Engineer: The target is bacterial cytidine deaminase: MKVDDILIEKARQAREHAYAPYSGFKVGAALLAQNGEIYTGCNVENASYGLTSCAERNAVFKAVCAGERKFERLALVTDLVNPAAPCGACRQVLAEFAPDLTVIMANTRGEKRITTVRELLPYAFTPADLKEVSNSYRLIEQK

The starting nanobody is: QVQLQESGGGLVQPGGSLRLSCAASGTIVKDFNMGWYRQAPGKERELVASISISGALRYAESVEGRFTISRDNVKNTLYLQMNSLKPEDTAMYYCRDIVLQSWGQGTQVTVSS

Analyst: Every structure and binding outcome here is a computed prediction, not a measurement.

Engineer: Numbering sequentially along each chain, what does L100V in the binder's CDR3 do?

Analyst: It is predicted to bind far more weakly. Binder Leu100 rests against target Ile6, and with valine the nanobody has no reliable placement. The shorter, beta-branched side chain may fail to reach that hydrophobic partner.

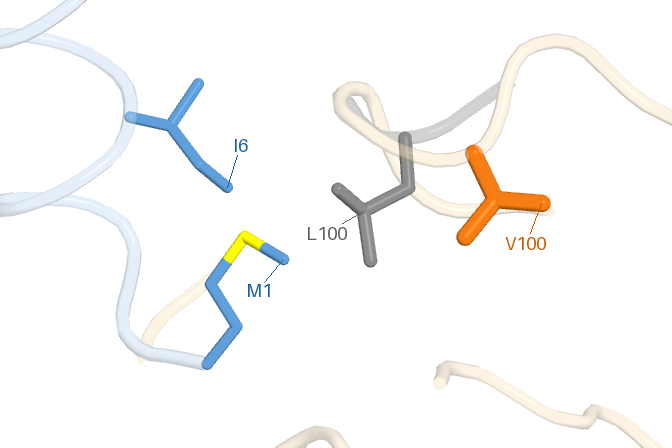
L100V is shown near target Met1 and Ile6, with the old side chain gray, the new one orange and target residues blue. Dashes in these pictures mark polar contacts in a single prediction; some don't hold up in repeat predictions, and the text doesn't count them.

Engineer: And L100A at the same position?

Analyst: This too is predicted to be very damaging. Alanine leaves only a methyl group where leucine meets target Ile6, and the binding mode becomes uncertain. Since alanine is unbranched, lost reach is the simpler inference for both replacements.

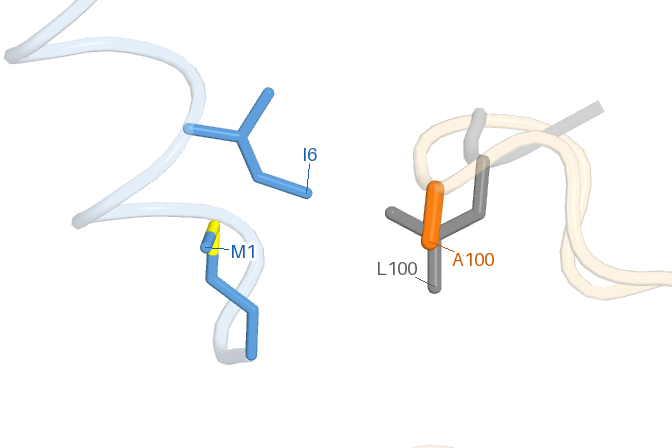
L100A appears with target Met1 and Ile6.

Engineer: What about A56P in CDR2?

Analyst: Much weaker binding is predicted. Binder Ala56 lies against target Gln34, but the proline variant cannot be placed with confidence. Proline restricts the backbone and removes its amide hydrogen, which could distort the loop.

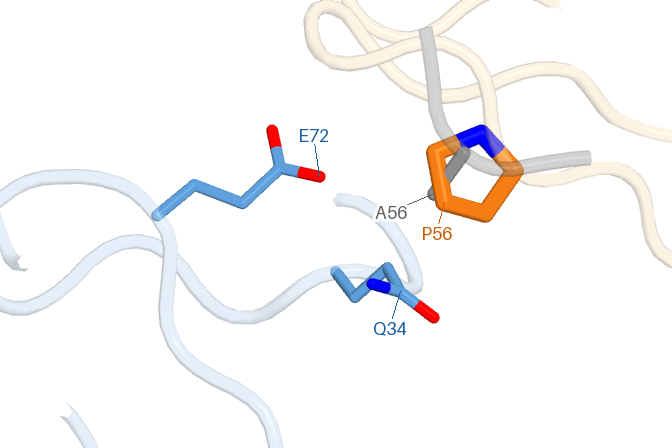
A56P is drawn beside target Gln34 and Glu72.

Engineer: How does V99L in CDR3 fare?

Analyst: It is predicted to be strongly damaging. Binder Val99 touches target Val3, while leucine yields no dependable complex. Both are hydrophobic, so shape may be the issue: leucine branches farther from the backbone and puts its bulk elsewhere.

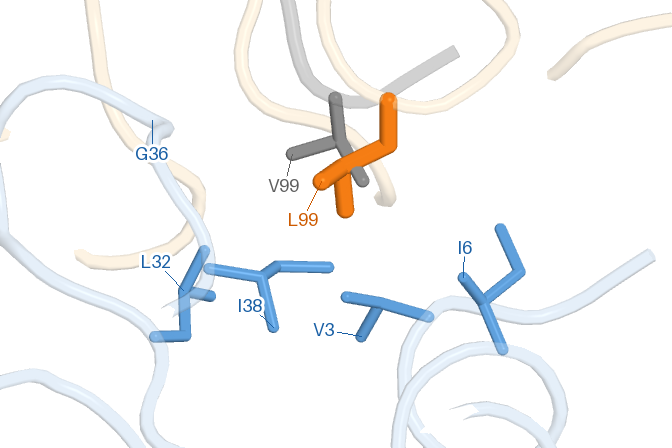
V99L is shown among target Val3, Ile6, Leu32, Gly36 and Ile38.

Engineer: Suppose CDR2 takes S52Y and I53R together.

Analyst: That variant is predicted to bind much more weakly. In the incumbent, still the starting design, Ser52 hydrogen-bonds to target Glu72, and Ile53 sits against target Leu32, Glu72 and Arg73. The new contacts are unresolved. Tyrosine may crowd the serine's site, and arginine brings positive charge near target Arg73, but their effects cannot be separated.

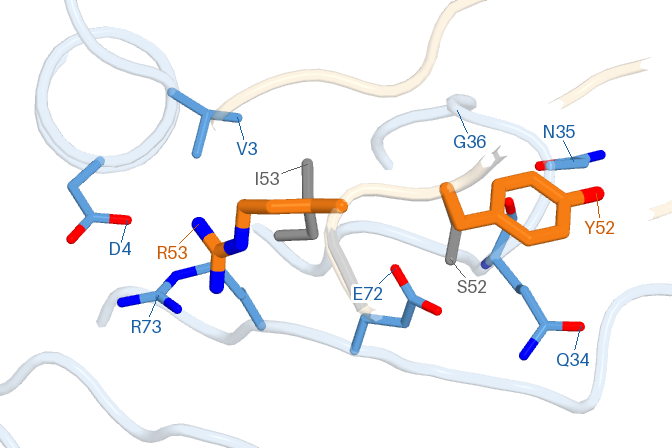
S52Y and I53R are overlaid on the incumbent's pose, near target Val3, Gln34, Glu72 and Arg73.

Engineer: What happens with F32I in CDR1 plus S52H in CDR2?

Analyst: The pair is predicted to be very damaging, with no trustworthy binding arrangement. Binder Phe32 normally covers target Met1, Lys2 and Val3, and isoleucine offers less surface than that ring. Histidine may not reproduce serine's hydrogen bond to target Glu72. Either could be responsible.

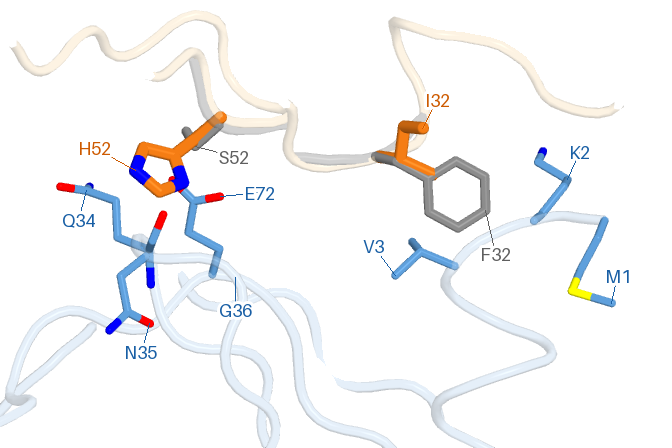
F32I and S52H are superimposed on the incumbent's pose, with target residues including Met1, Lys2, Val3 and Glu72.

Engineer: Back in CDR3, what does V99R do?

Analyst: Predicted binding is far weaker. The valine's contact with target Val3 gives way to an uncertain pose. A long, charged side chain probably suits this nonpolar patch poorly, since burying a charge without a partner is costly.

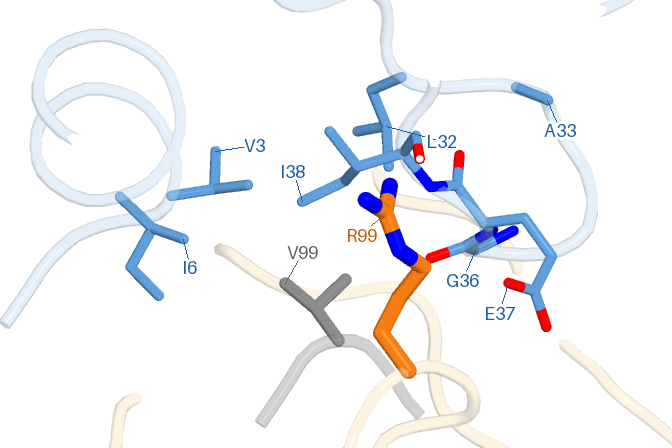
V99R is laid onto the incumbent's pose, near target Val3, Ile6, Leu32 and Ile38.

Engineer: And S52D with S54V in CDR2?

Analyst: Together they are predicted to be severely damaging. Both binder serines hydrogen-bond to target Glu72, and no convincing placement emerges without them. Aspartate could repel that carboxylate, while valine's side chain cannot donate a hydrogen bond. This variant isolates neither effect.

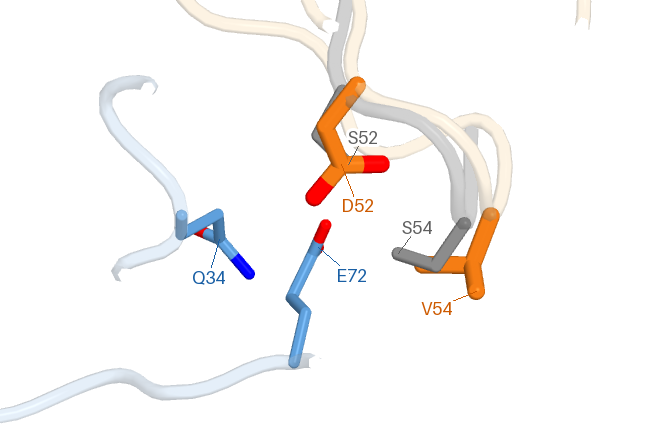
S52D and S54V are overlaid on the incumbent's pose beside target Gln34 and Glu72.

Engineer: What does I53V do alone?

Analyst: It is predicted to bind far more weakly. Binder Ile53 contacts target Leu32, Glu72 and Arg73, and trimming it by a carbon leaves the complex poorly defined. That suggests this CDR2 position needs reach as well as hydrophobicity.

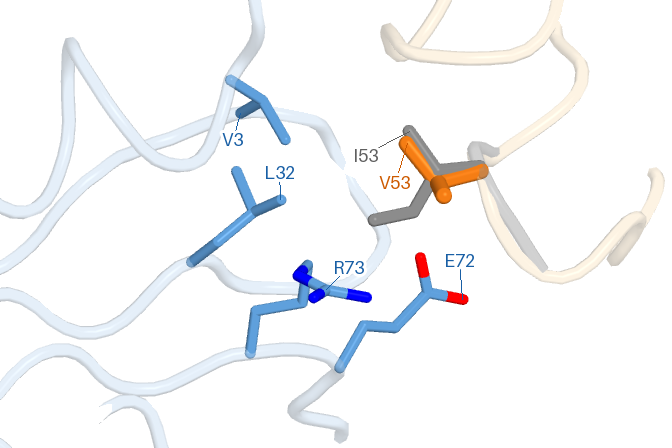
I53V is placed on the incumbent's pose with target Val3, Leu32, Glu72 and Arg73.

Engineer: How about S54K in CDR2 with V99I in CDR3?

Analyst: This variant is predicted to bind more tightly and becomes the incumbent. Where Ser54 hydrogen-bonds to target Glu72, Lys54 lies against that residue, bonds to it through its own backbone, and also hydrogen-bonds to the target backbone at Glu72 and Asp100. Binder Ile99 keeps the contact with target Val3 and adds Leu32.

Lysine's length plausibly brings backbone carbonyls within reach, while isoleucine adds nonpolar surface and retains the beta branch that leucine and arginine lack. Both replacements carry forward, though neither can take the credit alone.

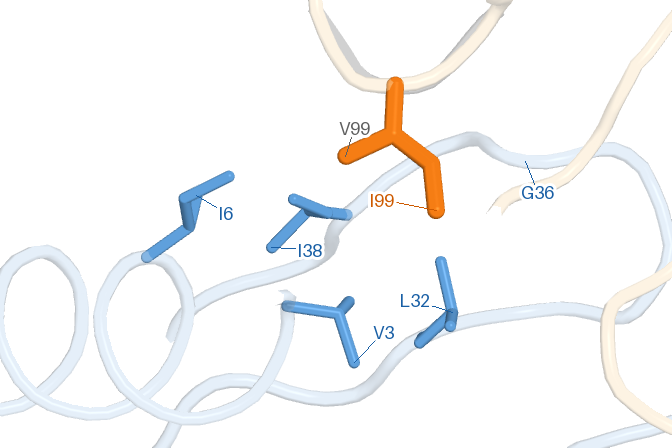
V99I is shown among target Val3, Ile6, Leu32, Gly36 and Ile38.

Engineer: On that background, what does D31S in CDR1 do?

Analyst: It is predicted to be highly damaging. Binder Asp31 only grazes target Val3, yet the serine variant has no reliable docking position. The contacts do not explain so large an effect.

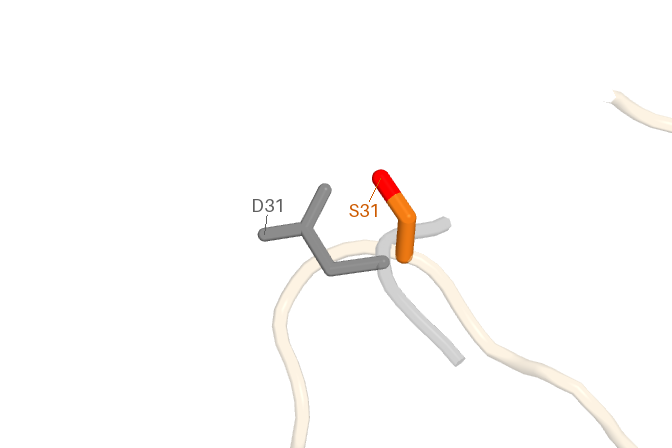
D31S is shown with no target residue close enough to draw.

Engineer: And N33V, also in CDR1?

Analyst: That replacement is predicted to be advantageous, and it joins S54K and V99I in the incumbent. Binder Asn33 hydrogen-bonds to the backbone of target Gln34 and touches Gly36, whereas valine keeps only the Gly36 contact. Elsewhere, binder Ile53 gains contact with target Val3 and a backbone hydrogen bond to Glu72, while binder Lys54 loses its bond to the Glu72 backbone.

The asparagine's hydrogen bond may barely repay the cost of shedding water, or valine may let CDR2 settle more favorably.

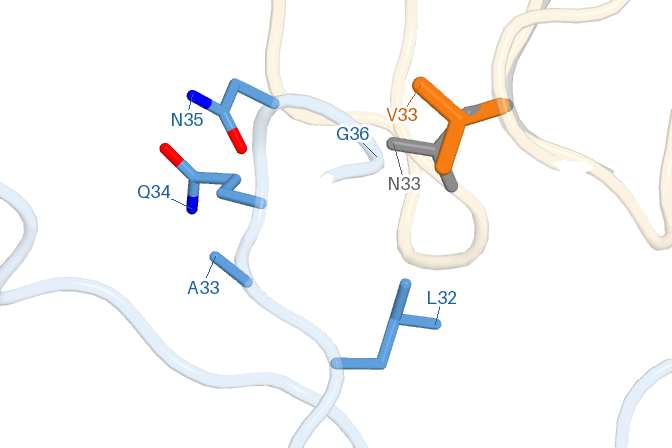
N33V appears beside the target stretch from Leu32 to Gly36.

Engineer: What comes of K54V in CDR2 with L100M in CDR3?

Analyst: The variant is predicted to bind more weakly, so the incumbent stays. Binder Val54 still touches target Glu72 but lacks the hydrogen bonds that Lys54 makes to Glu72 and the Asp100 backbone. Binder Met100 keeps target Ile6 and adds Met1, while binder Ile53 trades packing against target Val3 for Glu72 and Arg73. The lost hydrogen bonds may outweigh the added packing, although methionine's own effect is unknown.

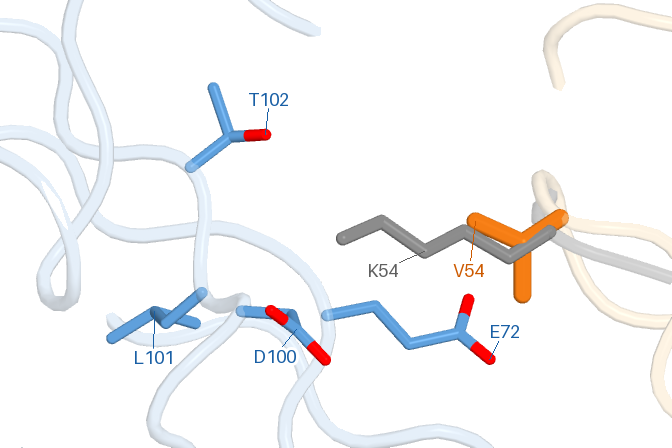
K54V is drawn with target Glu72, Asp100, Leu101 and Thr102.

Engineer: How does I99Y in CDR3 compare?

Analyst: Far weaker binding is predicted. In the incumbent, Ile99 nestles against target Val3, Ile6 and Leu32, and with tyrosine the placement is doubtful. The ring is probably too bulky. Taken with leucine and arginine, this points to a preference for a compact, beta-branched hydrophobe.

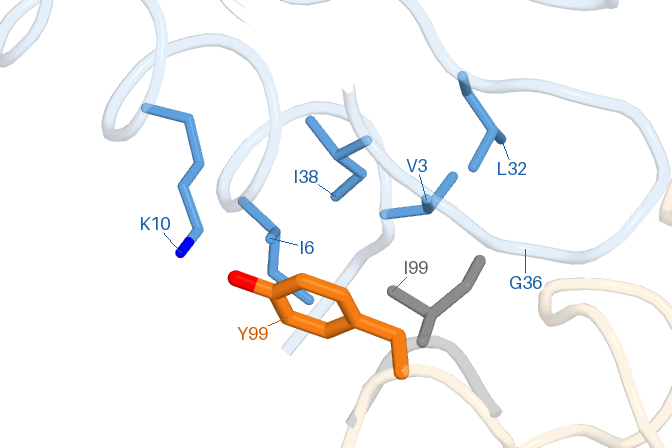
I99Y is shown among target Val3, Ile6, Lys10, Leu32, Gly36 and Ile38.

Engineer: What about S52G and I53F in CDR2?

Analyst: They are predicted to be very damaging as a pair, leaving no well-defined complex. Binder Ser52 now touches target Gln34 as well as bonding to Glu72, and binder Ile53 meets target Val3 and Leu32 while its backbone bonds to Glu72. Glycine removes the hydroxyl and may loosen the loop, and phenylalanine may not fit the isoleucine's space. Either or both could matter.

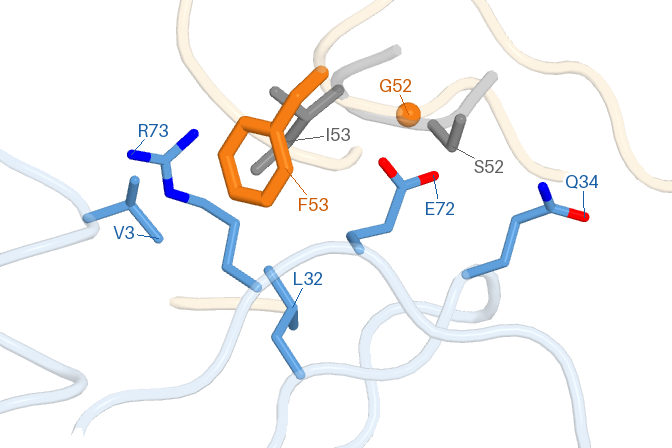
S52G and I53F appear with target Val3, Leu32, Gln34, Glu72 and Arg73.

Engineer: And F32L in CDR1 with I98F in CDR3?

Analyst: This variant is predicted to bind much more weakly. Binder Phe32 spans target Met1, Lys2, Val3 and Ile6, whereas leucine holds no consistent contact. Binder Ile98 rests on target Gly36, but phenylalanine only brushes Asn35 and Gly36. Packing deteriorates at both sites, which suggests that hydrophobic shapes are not interchangeable here, without showing which loss matters more.

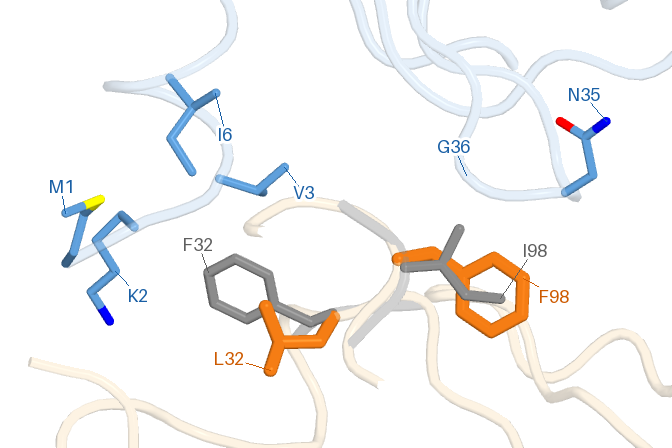
F32L and I98F are shown with target Met1, Lys2, Val3, Ile6, Asn35 and Gly36.

Engineer: What does V33N in CDR1 do alongside S52D in CDR2?

Analyst: The combination is predicted to be strongly damaging. The incumbent's Val33 touches target Gly36, and its Ser52 engages target Gln34 and Glu72, but the variant's contacts cannot be assigned with confidence. Asparagine undoes an earlier gain, and aspartate again puts negative charge beside Glu72. Repulsion fits both variants containing S52D, although that replacement never appears alone.

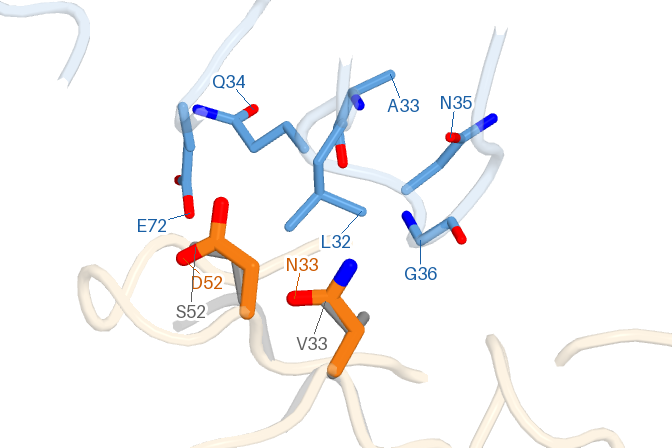
V33N and S52D are overlaid on the incumbent's pose, near target Leu32 through Gly36 and Glu72.

Engineer: Which design is best overall?

Analyst: The one carrying N33V, S54K and V99I: QVQLQESGGGLVQPGGSLRLSCAASGTIVKDFVMGWYRQAPGKERELVASISIKGALRYAESVEGRFTISRDNVKNTLYLQMNSLKPEDTAMYYCRDIILQSWGQGTQVTVSS

It is predicted to bind far more tightly than the starting nanobody, with moderate confidence in the modeled interface.

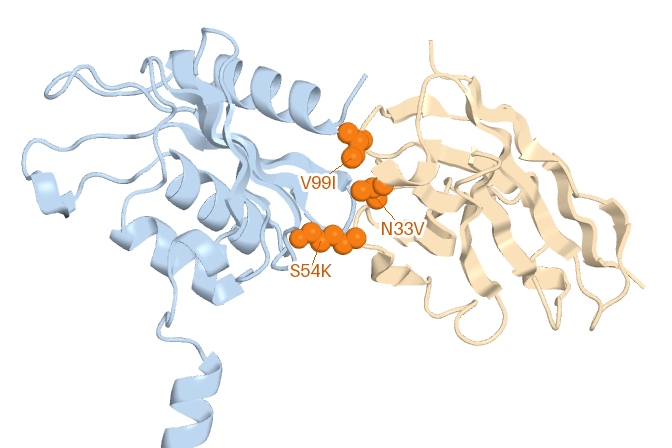
The whole final complex shows the target in pale blue and the binder in pale orange, with side chains that differ from the start as orange spheres.

Engineer: So what does this target want from a binder?

Analyst: The predictions favor closely fitted hydrophobic side chains over the target's N-terminal residues and Leu32. On the binder, that means an aromatic Phe32, isoleucines at 53 and 99, and leucine's reach at 100, with Val33 and Ile98 against target Gly36. Around target Glu72, they favor a small hydrogen-bond donor, binder Ser52, and a long Lys54 that reaches the target's Asp100 backbone, though the evidence at 32, 52, 54 and 98 comes only from paired replacements.

They also favor keeping binder Ala56 against target Gln34, and binder Asp31 despite its faint contact. They disfavor shortening 53 or 100, proline at 56, and leucine, arginine or tyrosine at 99. Less certainly, they argue against bulk or negative charge at 52.